The starting design was a 126-residue nanobody, modelled with its three CDR loops and part of its framework lying against a largely helical face of the target, the putative restriction-modification system control element Bcll from Eubacteriales. All structures and outcomes described here were predicted by computation, and none was measured.

Target sequence: MVDTKLIGAVIQQLRQRKGISQEVLSGLAGLDRTHYSKIERGLRSPTIDTLFKIGSALQMPPHQILEEIEQELERRGSGGETQ

Starting nanobody: QVQLVESGGGLVQPGGSLRLSCAASGFTFDPDIEIIMGWFRQAPGQGLEAVAAIKWSDGTAYYADSVKGRFTISRDNSKNTLYLQMNSLRAEDTAVYYCAAFVYYLEYPYKSYTYWGQGTLVTVSS

Predicted structure:
Amino acid sequence: MVDTKLIGAVIQQLRQRKGISQEVLSGLAGLDRTHYSKIERGLRSPTIDTLFKIGSALQMPPHQILEEIEQELERRGSGGETQ
Amino acid sequence: QVQLVESGGGLVQPGGSLRLSCAASGFTFDPDIEIIMGWFRQAPGQGLEAVAAIKWSDGTAYYADSVKGRFTISRDNSKNTLYLQMNSLRAEDTAVYYCAAFVYYLEYPYKSYTYWGQGTLVTVSS
């Protein structure tokens, strides 16, 4: 089961790494600003279509975003024993 | 073929104004696509920063916090031209400014394309 807060955190880190504000990223991706903010905060899971739009705005194909999510899941699983 | 050509850069004193233009050509406008255009900038030794974006169809604009209230993005559909009005310029606004177009296919977003101009230099210096 994928943690929506982890997904949101990875997307936020990628956006910050690229130097893009939430407002501008949501605009570039053609997404509602409030909806995008909820994705980063883990209150909403992105659909596959939304992930493609975020990927376009980040200049990253969706498979690279998913790879970052998988790597973060592995890091927390191997480094953390939390419930 | 889509081409984006920026113009309007130059040297200006702090507090001054400049207007950047981006002439777009080669777009095929289609009811199945959505076009978002934007301005990006890169200061010497820095990464690329997204400054502003505009939804081509309705003119909805989005701004980075660093430029809100000072910069205005706009477009003229009849001339296929994107603008960035930059007021109250500061030394930290010095950068090469790039125009970009994000083309989304509404039915299938994974077919999205991004096009970039070659940039125009803005120098803010006393």

Numbering runs sequentially along each chain and follows no antibody scheme. The interface centred on target Leu28, which was surrounded by the binder's Ile36, Phe40, Ala53, Phe102 and Tyr104. On one side, binder Tyr62 lay against target Glu23 and Gly27, and that glutamate formed a salt bridge with binder Lys68 and a hydrogen bond with the backbone of binder Tyr63. On the other side, CDR3 reached target Asp49, Phe52, Ser56 and Gln59.

Each mutant was compared with its parent sequence, the best design up to that point. Residues below belong to the binder unless assigned to the target.

## Mutant 1: S112N

The CDR3 change S112N ranked better and was carried forward. Ser112 had only grazed target Ser56, whereas the longer asparagine brushed target Phe52 as well. Pro109 also replaced Tyr110 as the residue packed against that ring, so the benefit may have come from a small resettling of the loop.

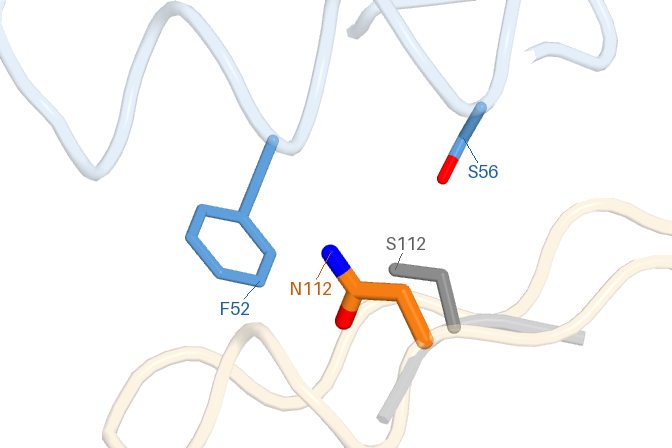
S112N beside target Phe52 and Ser56, with the old side chain in gray, the new one in orange and target residues in blue. Only one of the repeated predictions is pictured each time, with dashes for its possible hydrogen bonds; the discussion ignores those that don't recur across predictions.

## Mutant 2: I36A

I36A, in CDR1, left the ranking about the same, and the parent sequence was retained. Alanine still met target Leu28, while Glu34 gained a salt bridge to target Lys53 and Ala53 a contact with target Gly27. The bulk of isoleucine appeared dispensable.

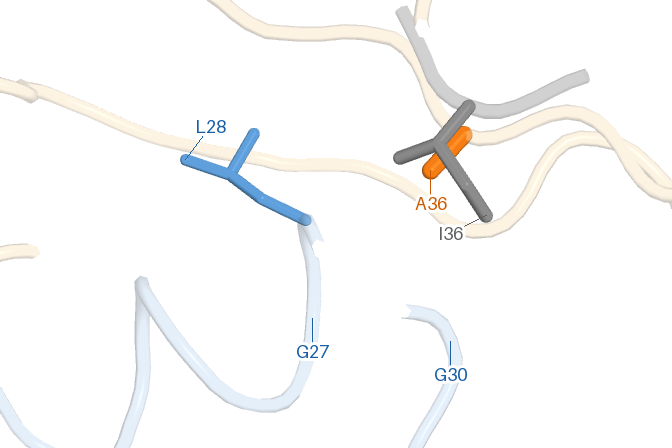
I36A with target Gly27, Leu28 and Gly30.

## Mutant 3: Y62W

With Y62W in CDR2, the design ranked far lower. Tyrosine had rested on target Glu23 and Gly27, but the mutant could not be placed reliably on the target. A helical glycine leaves a shallow surface suited to a flat ring, and the larger indole may have fitted it poorly.

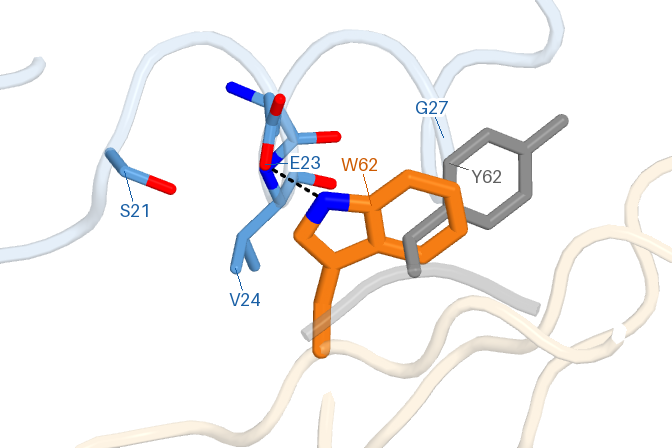
Y62W with target Ser21, Glu23, Val24 and Gly27.

## Mutant 4: I36A+K55R

I36A+K55R ranked roughly level with the parent sequence and was not adopted. Ala36 kept the contact with target Leu28. In CDR2, Lys55 had lacked a steady partner, and arginine only skimmed target Gly30 and Leu31. A backbone hydrogen bond formed between Ala50 and target Gly19, without evident benefit.

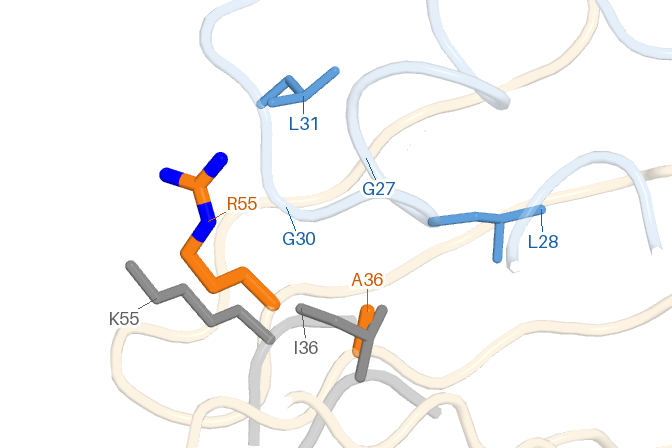
I36A and K55R with target Gly27, Leu28, Gly30 and Leu31.

## Mutant 5: I36A+K55R+Y113K

I36A+K55R+Y113K outperformed the parent sequence in silico, and all three changes were kept. Ala36 still touched target Leu28, Arg55 now hydrogen-bonded to the backbone of target Leu31, and the bond from Ala50 to target Gly19 reappeared. Thr114 lost its hold on target Gln59.

Only Y113K distinguished this mutant from the previous one, so it made the difference in this background. Neither tyrosine nor lysine at this CDR3 position touched the target steadily, suggesting an indirect effect through loop shape or charge.

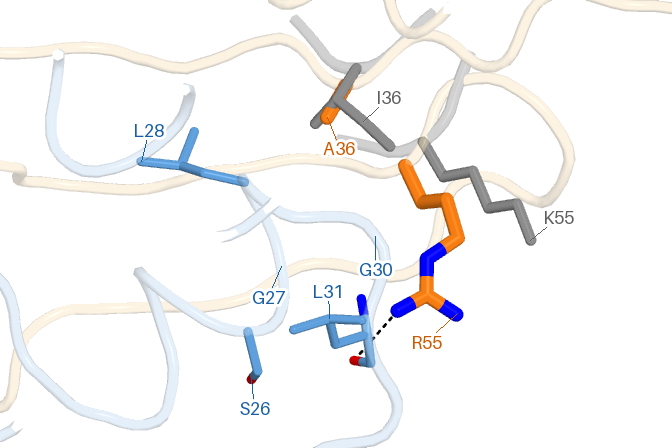
I36A and K55R with target Ser26, Gly27, Leu28, Gly30 and Leu31.

## Mutant 6: Y104Q+P109M+N112M

The predicted effect of Y104Q+P109M+N112M, all in CDR3, was strongly negative, and no dependable complex emerged. Tyr104 had hydrogen-bonded to the backbone of target Leu28 and covered target Leu28, Ala29, Lys53 and Ser56. Pro109 and, lightly, Asn112 had touched target Phe52. Losing a broad ring or a loop-stiffening proline could each be costly, but the three effects could not be separated.

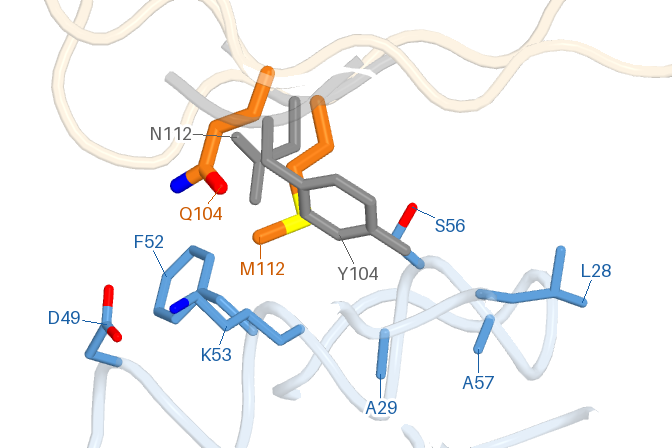
Y104Q and N112M with target residues including Leu28, Phe52, Lys53 and Ser56.

## Mutant 7: E34I

E34I, in CDR1, was far inferior by the score. Neither side chain made a steady target contact. Arg55 lost its bond to target Leu31, while Thr114 regained target Gln59, an exchange that hardly explained so large a drop. The acid may have complemented nearby target Lys53, with which it had paired in mutant 2.

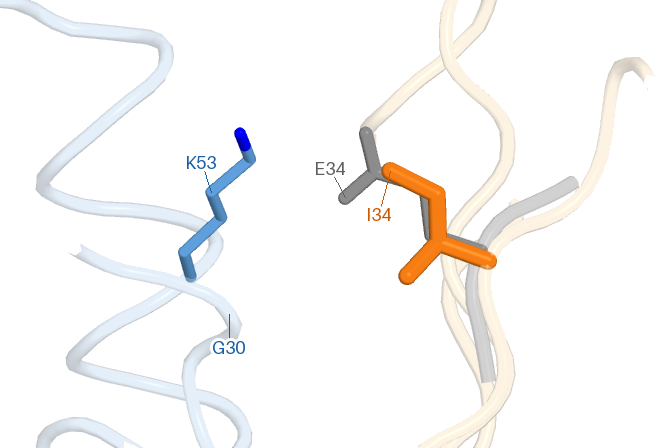
E34I with target Gly30 and Lys53.

## Mutant 8: F102D

The CDR3 change F102D ranked far worse and left the binder's placement uncertain. Phenylalanine had packed against target Leu28, Ser56 and Ala57. Aspartate probably both underfilled this largely nonpolar site and brought a charge that was costly to remove from water.

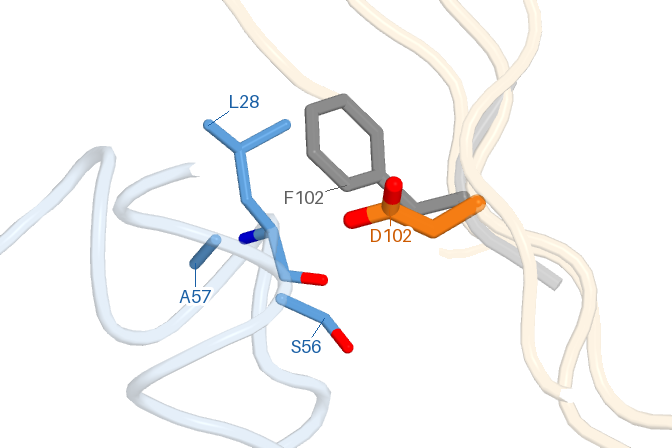
F102D laid onto the earlier design's pose, with target Leu28, Ser56 and Ala57.

## Mutant 9: F102Y

F102Y ranked far lower than the parent sequence. Tyrosine preserved the packing against target Leu28, Ser56 and Ala57, and Ala53 gained a contact with target Gly27, so the contacts did not account for the result. Taken with F102D, it suggested that this site disfavored polar groups, even one hydroxyl.

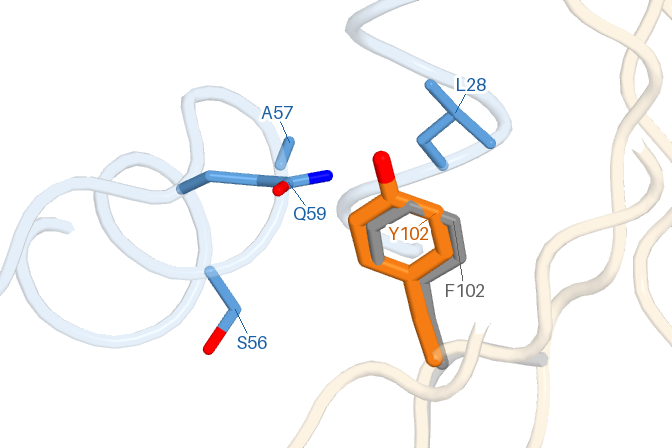
F102Y with target Leu28, Ser56, Ala57 and Gln59.

## Mutant 10: D30S

D30S, in CDR1, had an essentially neutral predicted effect and was not kept. Neither aspartate nor serine engaged the target steadily, as would be expected of a position outside the interface.

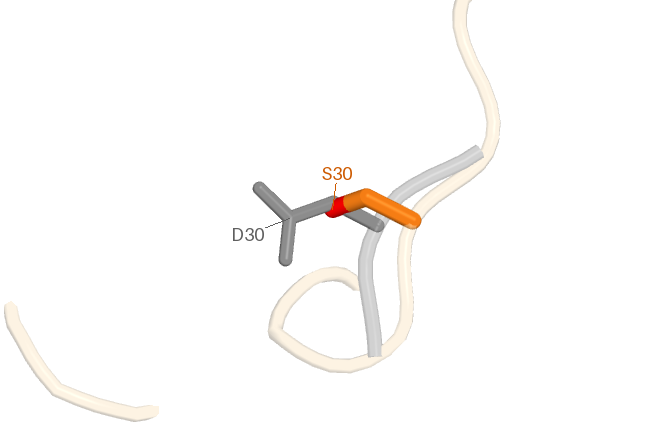
D30S, with no target residue close enough to be drawn.

## Mutant 11: A36S+G38F+R55I

A36S+G38F+R55I underperformed by a wide margin in silico, yielding no trustworthy arrangement of the two chains. In CDR1, Ala36 had packed against target Leu28 and Gly38 had just reached it, while Arg55 had bonded to target Leu31. Added polarity, crowding around the leucine and loss of the arginine were all plausible causes.

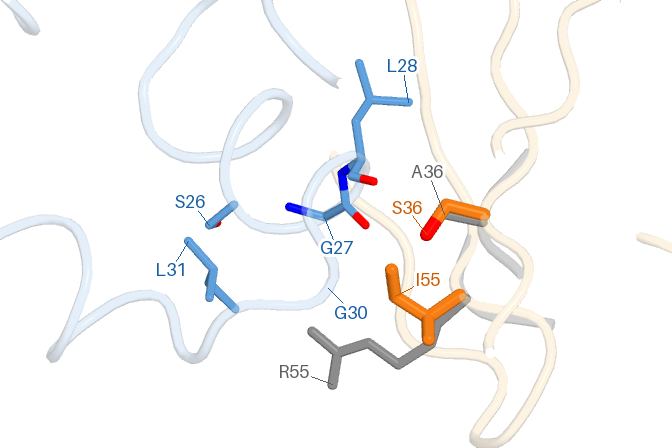
R55I and A36S laid onto the earlier design's pose, with target residues including Leu28 and Leu31.

## Mutant 12: A36W+Y104M

A36W+Y104M ranked far worse, and the complex could not be modelled with confidence. Both original residues had bordered target Leu28. Tryptophan may have overfilled a space that accepted alanine or isoleucine, while methionine lacked tyrosine's ring and hydrogen-bonding hydroxyl. Either change could have been responsible.

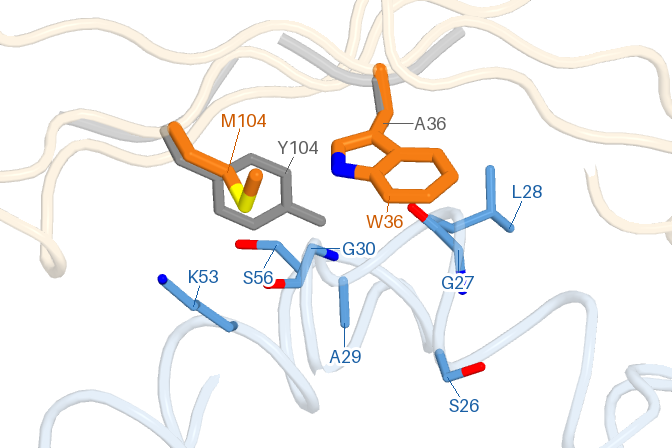
Y104M and A36W laid onto the earlier design's pose, with target residues including Leu28, Ala29 and Ser56.

## Mutant 13: Y62L

For Y62L, the predicted effect was strongly negative, with no well-defined docking. Leucine is hydrophobic but lacks the flat face that tyrosine had presented to target Glu23 and Gly27. Since tryptophan had also fared badly, the site seemed to favor tyrosine's particular size and shape, and perhaps its hydroxyl.

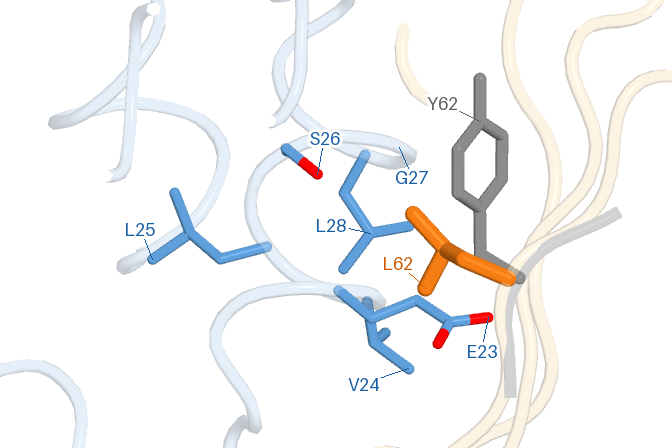
Y62L laid onto the earlier design's pose, with target Glu23 through Leu28.

## Mutant 14: R55V

R55V was far inferior by the score and gave no reliable complex. A valine side chain could not replace arginine's hydrogen bond to the backbone of target Leu31. Lysine had been tolerated without that bond, however, so the loss of positive charge or the short, branched shape probably mattered too.

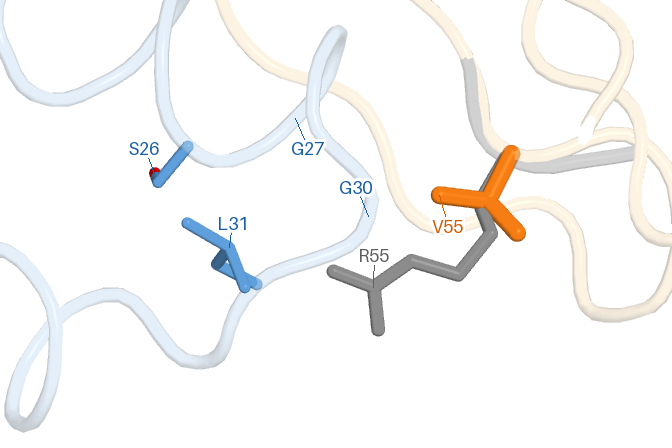
R55V laid onto the earlier design's pose, with target Ser26, Gly27, Gly30 and Leu31.

## Mutant 15: E34R+Y104F

E34R+Y104F ranked far lower. Phe104 still touched target Leu28 and Ser56, but lacked tyrosine's hydrogen bond and its contacts with target Ala29 and Lys53. Arg34, like glutamate, had no steady partner, and Arg55 released target Leu31. The missing hydroxyl could not be singled out, because replacing Glu34 had already been costly alone.

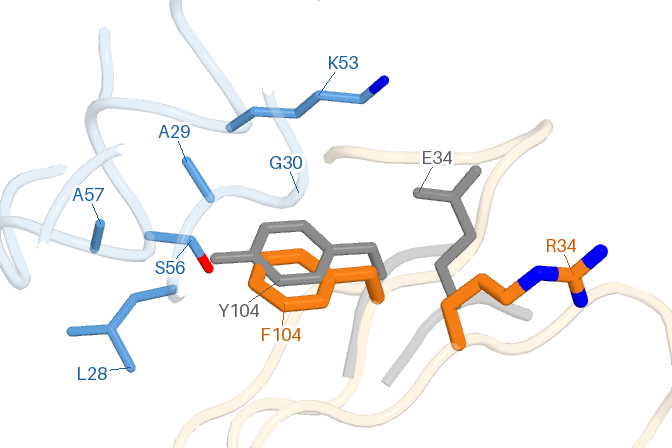
Y104F and E34R with target residues including Leu28, Ala29, Lys53 and Ser56.

## Mutant 16: D30S+A36I

D30S+A36I ranked worse than the parent sequence. Position 30 stayed out of contact, while the restored isoleucine touched target Gly30 as well as target Leu28. Ala50 and Arg55 lost their hydrogen bonds to the target backbone, and Phe102 left target Ala57. As D30S alone had been neutral, isoleucine was the likelier cause. Its bulk had made little difference earlier, but may have hindered the fit adopted with Arg55 and Lys113.

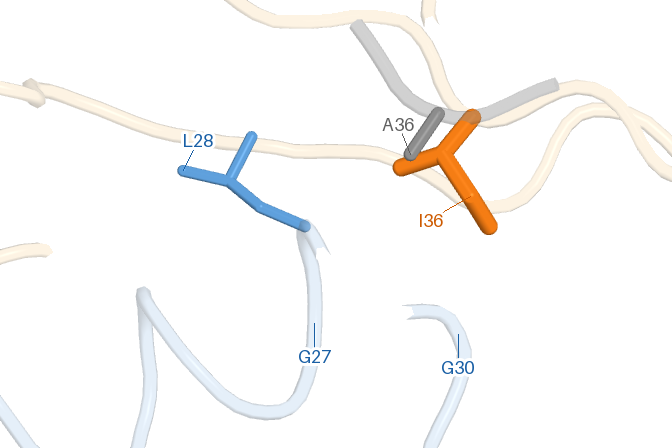
A36I with target Gly27, Leu28 and Gly30.

## Mutant 17: I33T+D58S

I33T+D58S ranked far higher and became the parent sequence. Neither position 33 in CDR1 nor position 58 in CDR2 contacted the target steadily, before or after. Elsewhere, Arg55 shifted its hydrogen bonding from the backbone of target Leu31 to that of target Leu28, and Thr114 again met target Gln59. Phe40 lost contact with target Leu28, and Phe102 with target Ser56. Removing an acid near Arg55 may have freed it to reorient, but neither change was tested alone, and the contacts left the size of the gain unexplained.

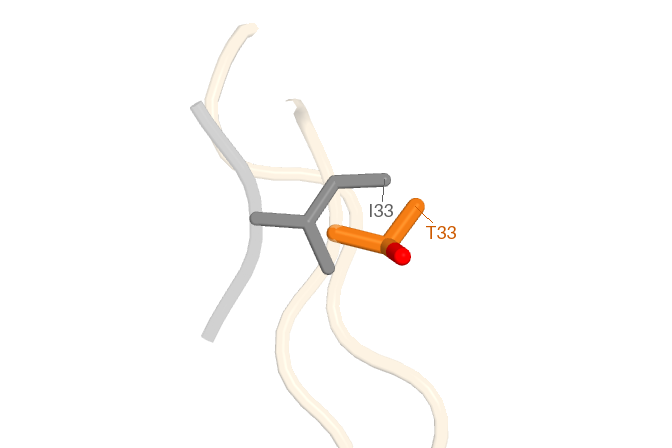
I33T, with no target residue close enough to be drawn.

## The resulting design

Mutant 17 was the best overall and ranked far above the start, carrying I33T+I36A+K55R+D58S+S112N+Y113K.

Final sequence: QVQLVESGGGLVQPGGSLRLSCAASGFTFDPDTEIAMGWFRQAPGQGLEAVAAIRWSSGTAYYADSVKGRFTISRDNSKNTLYLQMNSLRAEDTAVYYCAAFVYYLEYPYKNKTYWGQGTLVTVSS

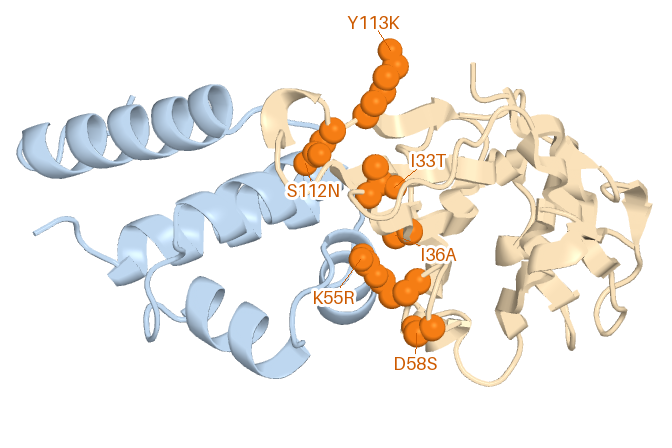
The whole final complex, with the target in pale blue, the binder in pale orange and side chains that differ from the start as orange spheres.

In this confidently predicted interface, Ala36, Ala53, Phe102 and Tyr104 enclosed target Leu28. Hydrogen bonds reached the target's backbone at Gly19 from binder Ala50, at Gly27 and Leu28 from binder Arg55, and at Leu28 from binder Tyr104. Tyr62, Tyr63 and Lys68 still held target Glu23. On the opposite flank, Pro109 lay against target Phe52, Asn112 hydrogen-bonded to target Ser56, and Thr114 and Trp116 engaged target Gln59.

For this target, the predictions favor a snug nonpolar pocket around its Leu28, edged with hydrogen bonds to its backbone. On the binder, that means a small residue at 36, phenylalanine at 102, tyrosine at 62 and a long, positively charged donor at 55. Tyrosine at 104 also appears important, although it was only replaced alongside other changes. Asn112, Lys113, Glu34 and the pair of Thr33 and Ser58 are favored as well, mostly without direct contact. The predictions argue against polar groups at 102, leucine or tryptophan at 62, branched hydrophobic residues at 55, loss of the acid at 34 and, less certainly, large aromatic rings at 36 or 38.